Editing a nanobody against a marine sediment protein

The target was a peptidase M28 domain-containing protein from a marine sediment metagenome.

Target sequence: MTTKYILEGKTPKPVDNILEWGRWFETADRKVAYTKMWLDVNVSTVFLGLDHSFGRGTPILFETMIFGGKQDDYQERYHTWEEAEVGHKQACILSEGNFFEFLYTLLKVAFGPRAKKGD

Starting nanobody, numbered sequentially and not by an antibody scheme: QVQLQESGGGLVQPGGSLRLSCTASESNKRIYAEGWYRQISGKERELVARILPDGGGADYSDSVKGRFTITRDNTKNTVYLQMNSLKRGDTAVYYCNAFIATPDGTRGIWGQGTQVTVSS

Co-folded model of the target and the binder:
């Protein structure tokens, strides 16, 4: 079977033996990157250990998710560690919009025109 | 937090059948692989079957191929293990496992296990 992978350094390696994969998977550090953003937004990029192309083409083995904010359902997948690193940075940039929207709202309240208060 | 709840274990005669269920406590698009493991008394925990979501592939250990079938109902967040032609050697505690991404990077979760006993 070719759907199971482990990491050797940053390089995915296929594994046919289910027991070998399982032991590795239980203990391995599969994190590519993790970034805590503003306003309780988190970006997490990991090695999946399983090929999400299901053997149909170049293996899809890495994934970025965003937790919180406007992009809470964000999910992007990649073939390589290097692509995952780039994707992680892109997800962080995308999630910065949550902070800029918050800041804009704050500035609008503080400095923007307000309806003249019933005067 | 996602929790896994197993059910369906019990006592069955050789040649019989059981179906195990594993339900995630919430719909969780952060689950991207689920599986069943078992621990036969006195042995290491071993993978039995694994399934990818959305109709993806399934893998089976050699000892259960042709007898066990793993399926997933995405609408119920439930994974099933249909166990047919059970043998005394299938007696074990069966554990549901899922890999899940969380805000703190937590990776794997396990159910508490359900006992399957094959005996006459």
């Amino acid at each position: 079977m070719t759907t199971k992978y482990i990491l050797e350094g940053k390089t995915p390696k296929p594994v046919d033996n289910i027991l070998e994969w399982g032991r590795w998977f239980e203990t391995a550090d599969r994190k590519v990157a993790y970034t805590k953003m503003w306003l309780d937004v988190n970006v997490s990029t990991v090695f999946l250990g399983l090929d999400h192309s299901f053997g149909r083409g170049t293996p899809i083995l890495f994934e970025t998710m965003i937790f919180g904010g406007k992009q809470d359902d964000y999910q992007e997948r990649y073939h390589t560690w290097e692509e995952a690193e780039v994707g992680h940075k892109q997800a962080c940039i995308l999630s910065e919009g949550n902070f800029f929207e918050f800041l804009y709202t704050l500035l609008k309240v503080a400095f923007g025109p307000r309806a003249k208060k019933g005067d | 937090q996602v929790q896994l709840q197993e059910s369906g274990g019990g006592l069955v005669q050789p040649g019989g059948s059981l179906r195990l269920s594993c339900t995630a406590s919430e719909s969780n698009k952060r689950i991207y692989a689920e599986g069943w493991y078992r621990q036969i008394s006195g042995k290491e925990r071993e993978l039995v079957a694994r399934i990818l979501p959305d109709g993806g592939g399934a893998d089976y250990s050699d000892s259960v191929k042709g007898r066990f079938t793993i399926t997933r109902d995405n609408t119920k967040n439930t994974v099933y293990l249909q166990m047919n032609s059970l043998k005394r050697g299938d007696t074990a505690v069966y554990y549901c496992n899922a890999f899940i991404a969380t805000p703190d990077g937590t990776r794997g979760i396990w159910g508490q296990g359900t006992q399957v006993t094959v005996s006459s």

Every structure and outcome described here was a computational prediction, and none was measured in the laboratory.

The first mutant carried D59->K in CDR2 and was predicted to be deleterious. The binder's aspartate had formed a salt bridge with target K4, whereas the lysine mutant could not be placed reliably. Setting one positive charge opposite another probably turned attraction into repulsion. The starting design remained the incumbent, the best design so far and the basis for the next edit.

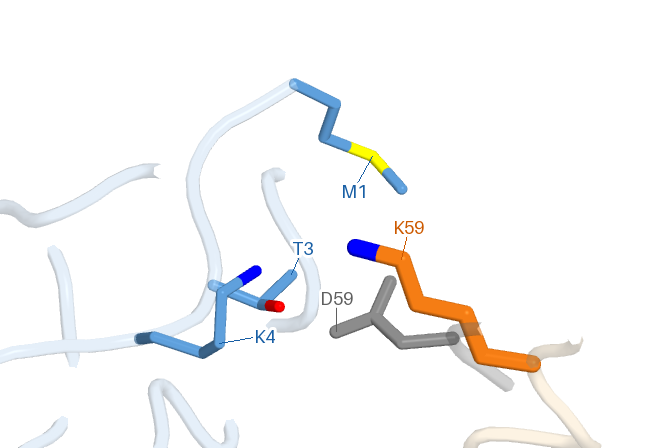
D59->K near target M1, T3 and K4, with the old side chain in gray, the new in orange and target residues in blue. The close-ups each come from a single predicted structure, whose polar contacts are dashed; only those that persist from model to model count as bonds in the text.

R107->I, in CDR3, was predicted to be neutral and was not kept. The arginine had only grazed target R30, so there was presumably little to lose. The mutant's position on the target was too uncertain to show what isoleucine did.

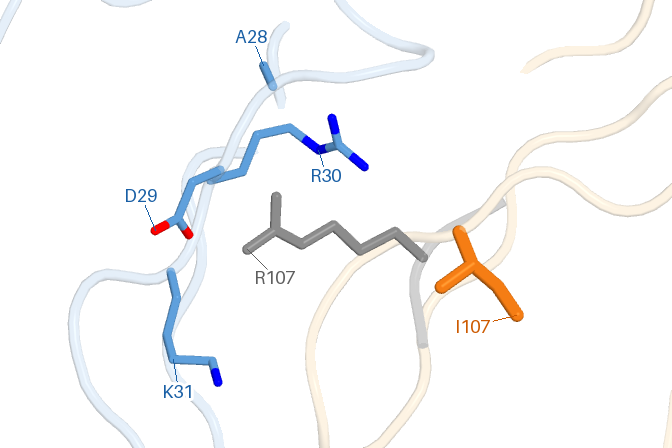
R107->I with target A28, D29, R30 and K31.

The CDR2 edit L52->N was predicted to be beneficial and gave a new incumbent. Leucine had rested against target L50 and F54. Asparagine kept only the contact with F54, which binder D54 now touched as well. These contacts did not readily explain why the polar residue was favored.

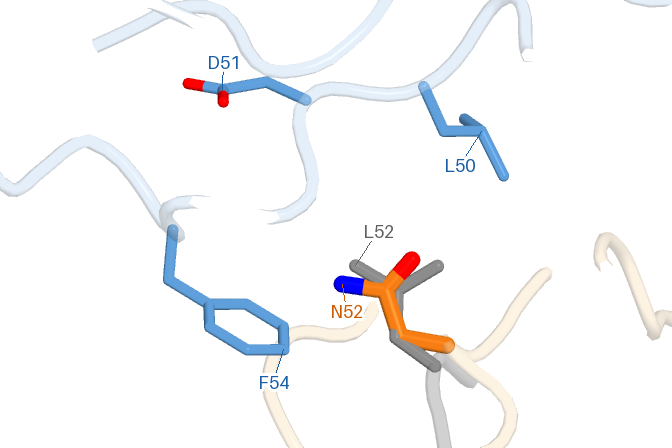
L52->N beside target L50, D51 and F54.

In CDR3, G108->N was predicted to be beneficial and was carried forward. Glycine had made no lasting contact, but asparagine hydrogen-bonded to target R30 and to the backbone of target F25 and E26. Its amide, both donor and acceptor, probably suited this helix end. Elsewhere, binder R30 left target D72 and F67 for a salt bridge with target E63, while binder Y32 and Y37 gained hydrogen bonds to target E63 and the G22 backbone, respectively.

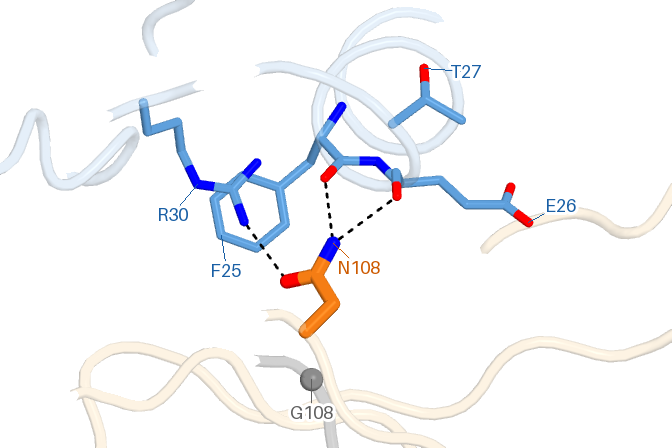
G108->N among target F25, E26, T27 and R30.

The prediction for G55->T, in CDR2, was beneficial, and this mutant became the incumbent. Where glycine had merely brushed target F54, threonine lay against target H52. Binder N52 also gained contact with that histidine and a hydrogen bond to the target D51 backbone, and the backbone of binder Y32 bonded to target H52. The less flexible residue may have settled its neighbors against this target loop.

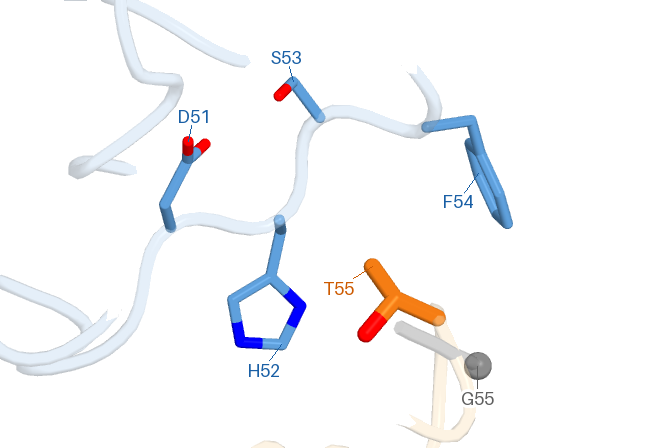
G55->T alongside target D51, H52, S53 and F54.

A33->R, in CDR1, was predicted to be strongly deleterious. Alanine had sat against target F25 and L50, and arginine reached target W21 as well. However, binder Y32 and N52 lost their links to target H52, and N52 its bond to target D51. A long, charged side chain on this hydrophobic patch probably displaced its neighbors, and alanine was retained.

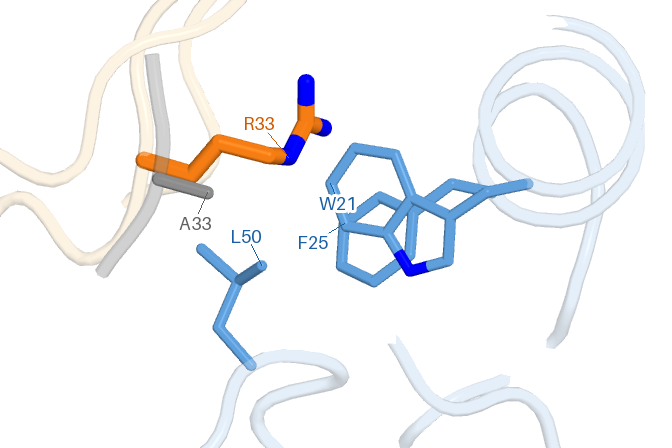
A33->R with target W21, F25 and L50.

The CDR3 mutant A101->R was predicted to be deleterious and was set aside. Alanine had touched target F67. In a shifted pose, arginine hydrogen-bonded to target S44, lay against V46 and M65, and formed a salt bridge with E63. Binder R30 and Y32 both lost their bonds to that glutamate, which suggested that the new arginine took over an already well-paired partner.

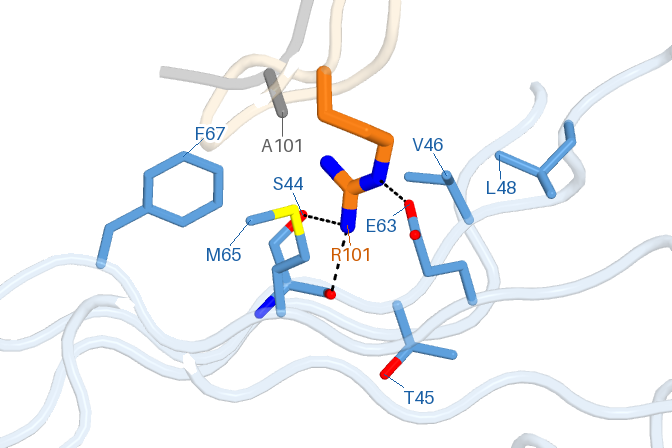
A101->R near target S44, V46, E63, M65 and F67.

For Y32->K, in CDR1, the predicted effect was deleterious. Tyrosine had covered target V46 and L48 and hydrogen-bonded to target E63 and, through its backbone, H52. Lysine kept the L48 contact and paired with E63, but came close to the positive target R77, while binder R30 lost its own bridge to E63. The new ion pair apparently did not repay these costs, and tyrosine stayed.

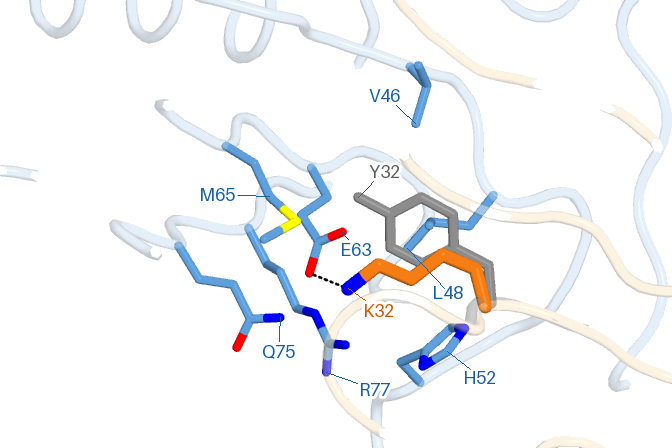
Y32->K among target V46, L48, H52, E63 and R77.

P103->L, in CDR3, was predicted to be strongly deleterious and was dropped. Proline had leaned on target F67 while its backbone hydrogen-bonded to target Y34 and N42. Leucine was left with only a faint contact to N42. Hydrophobicity alone seemed insufficient to hold this part of the loop against the target's strands.

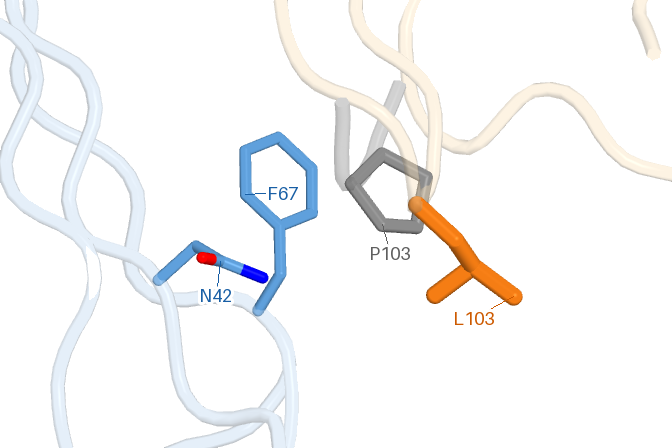
P103->L beside target N42 and F67.

The edit D54->G, in CDR2, was predicted to be deleterious, so the incumbent stood. Aspartate had both touched and hydrogen-bonded to target H52, whereas glycine scarcely reached target F54. The salt bridge from binder R30 to target E63 also disappeared. Removing a polar partner of the histidine was a likely cause of the decline.

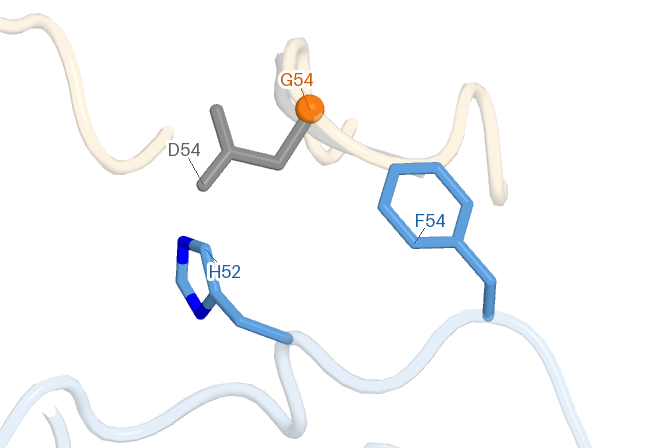
D54->G with target H52 and F54.

Back in CDR1, Y32->L was predicted to be deleterious and was not adopted. Leucine made nonpolar contact with target L48 and M65 but gave up tyrosine's interactions with target V46, E63 and H52. Taken with the lysine mutant, this suggested that the site favored a broad ring and a polar tip in the same side chain.

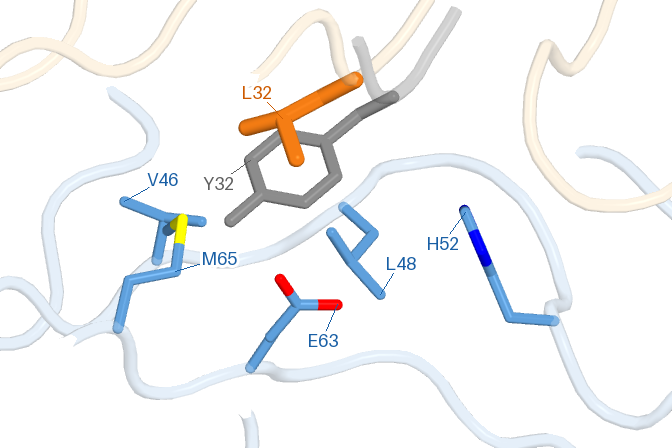
Y32->L near target V46, L48, H52, E63 and M65.

The predicted effect of A33->P, in CDR1, was strongly deleterious. Proline kept alanine's contact with target L50 but not that with F25, and the pose moved. The adjacent binder Y32 lost target V46 and its backbone bond to target H52. Proline probably distorted the local backbone, and alanine again stayed.

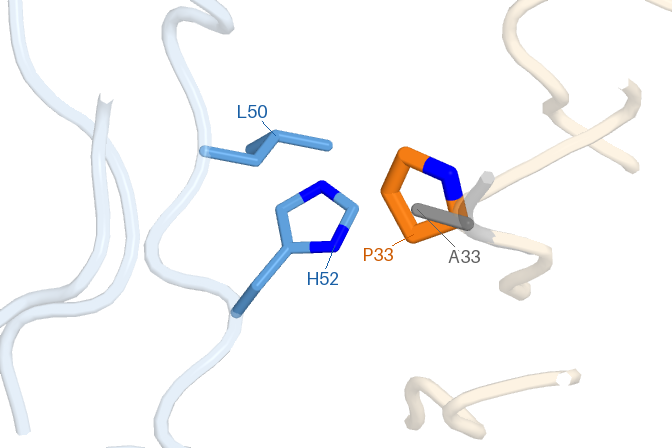
A33->P with target L50 and H52, the old binder superimposed on the new pose.

Reversing a CDR3 charge with R107->E was predicted to be neutral, leaving the incumbent unchanged. Neither side chain held a persistent contact with the target. Since positive, negative and hydrophobic residues had fared alike, the position appeared to contribute little to recognition.

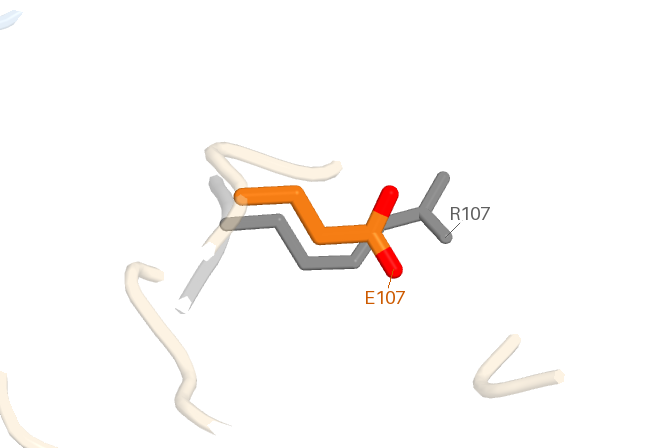
R107->E, with no target residue near enough to be drawn.

N52->D, in CDR2, was predicted to be strongly deleterious and was discarded. Asparagine had touched target L50 and H52 and hydrogen-bonded to the D51 backbone, but aspartate touched only target F54. Binder Y32 and T55 lost their links to target H52, and binder N108 its bond to target R30. Although similar in shape, aspartate lacks the amide's hydrogen-bond donor, and its charge may have been unwelcome near target D51.

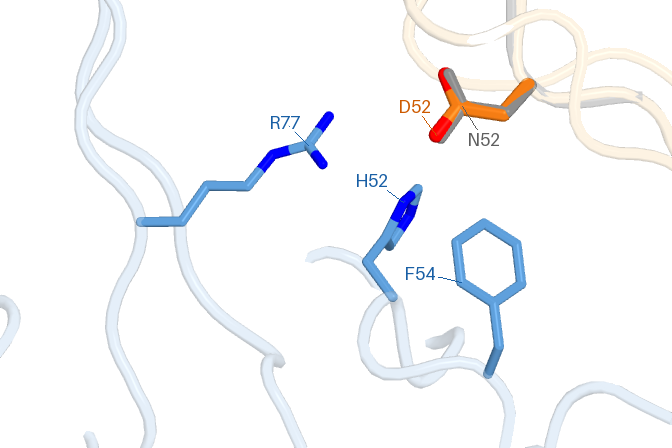
N52->D with target H52, F54 and R77, the old binder superimposed on the new pose.

The mutant F99->W, in CDR3, was predicted to be neutral. Tryptophan kept phenylalanine's contacts with target F25, R30 and V46 and extended to F47 and L48. Meanwhile binder Y32 lost its backbone bond to target H52, and binder T106 parted from target V46. Gains and losses may have cancelled, and phenylalanine was retained.

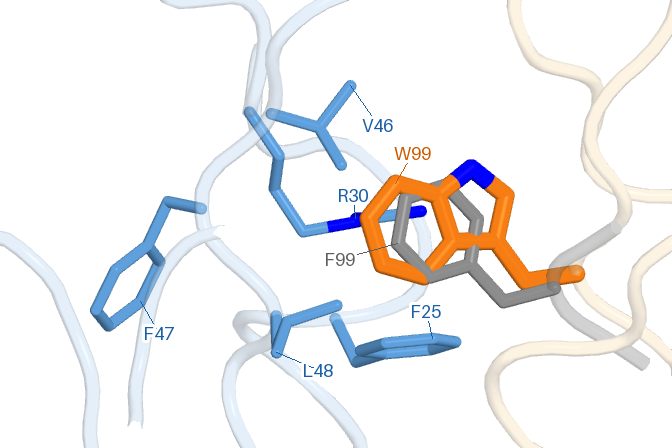
F99->W among target F25, R30, V46, F47 and L48.

P103->R, in CDR3, was predicted to be beneficial and joined the incumbent. Arginine preserved proline's backbone bonds to target Y34 and N42 and its contact with target F67. It added a salt bridge with target D40 and a hydrogen bond to that residue's backbone. Unlike leucine, it offered a charged tip on a long nonpolar stem, which plausibly anchored the loop.

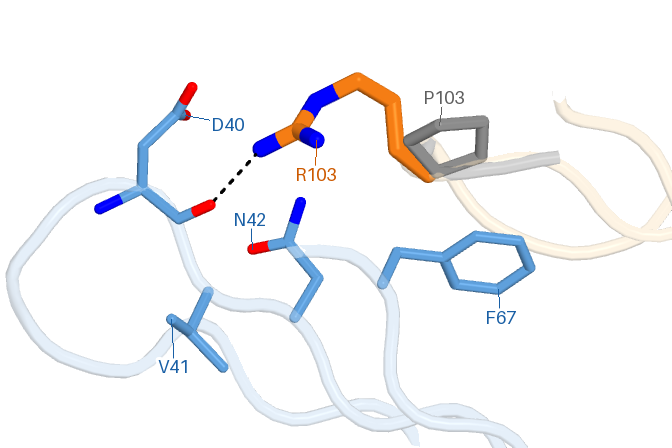
P103->R beside target D40, V41, N42 and F67.

For the CDR2 edit R50->D, the prediction was neutral, and arginine stayed. It had lain against target W21 and L50. Aspartate kept the W21 contact and formed a salt bridge with target K4, an ion pair that perhaps just compensated for the lost packing.

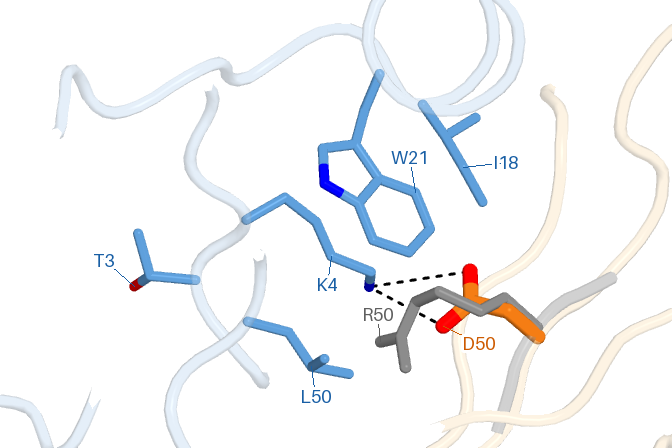
R50->D near target T3, K4, I18, W21 and L50.

Also in CDR2, N52->W was predicted to be strongly deleterious and was not kept. Tryptophan touched target T3, L50 and F54 but lacked asparagine's links to target D51 and H52, and binder D54 and T55 no longer packed against that histidine. Salt bridges appeared elsewhere, from binder K29 to target D72 and from binder E44 to target R23, but probably could not offset the large ring's disruption of CDR2.

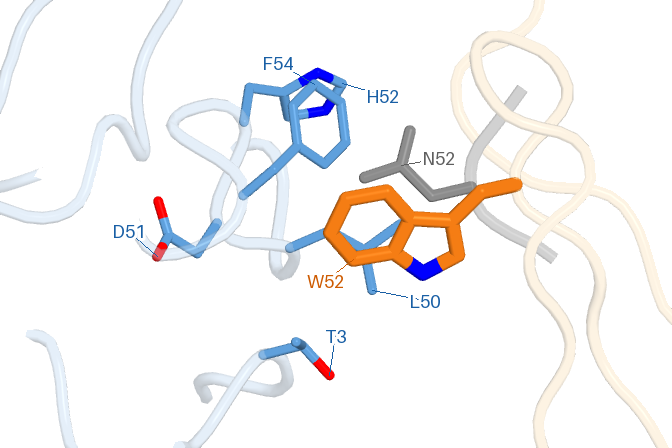
N52->W with target T3, L50, D51, H52 and F54.

F99->S, in CDR3, was predicted to be neutral and did not replace the incumbent. Serine still touched target F25, lost V46, and hydrogen-bonded to target R30 where phenylalanine had rested against it. Binder R50 and D59 gained contacts with target T3 and K4, respectively. With both tryptophan and serine tolerated, side-chain size seemed not to be decisive here.

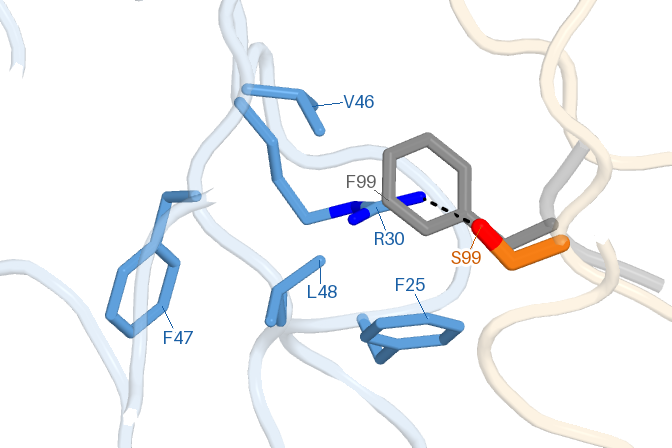
F99->S among target F25, R30, V46, F47 and L48.

The best design overall combined L52->N, G55->T, P103->R and G108->N. Together these edits were predicted to be strongly beneficial relative to the start, and the interface was modelled with confidence.

Final sequence: QVQLQESGGGLVQPGGSLRLSCTASESNKRIYAEGWYRQISGKERELVARINPDTGGADYSDSVKGRFTITRDNTKNTVYLQMNSLKRGDTAVYYCNAFIATRDGTRNIWGQGTQVTVSS

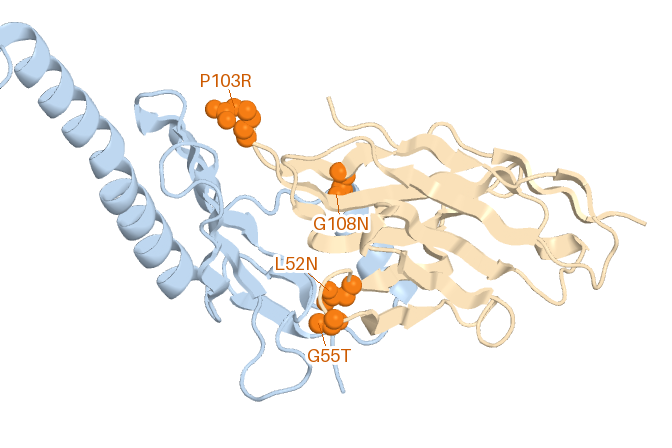
The whole final complex, with the target in pale blue, the binder in pale orange and the side chains that differ from the start as orange spheres.

The predictions favored a binder that gathered modestly sized polar side chains around target H52: a neutral amide at binder position 52, aspartate at 54 and threonine at 55. In CDR1 they favored tyrosine at 32, spanning target V46, L48 and E63, and a small alanine at 33 against target F25. Further polar anchors came from binder D59 opposite target K4, binder N108 at the end of the target helix, and binder R103, which reached target D40 while keeping its backbone bonds. Framework residues Y37, R45, L47 and W110 also lined that helix, although they were never varied.

Binder positions 50, 99 and 107 tolerated the replacements tried. The predictions disfavored arginine or proline at 33, aspartate or tryptophan at 52, lysine or leucine at 32, glycine at 54, lysine at 59, arginine at 101 and leucine at 103. New contacts tended not to help when they came at the expense of the existing networks around target H52 and E63.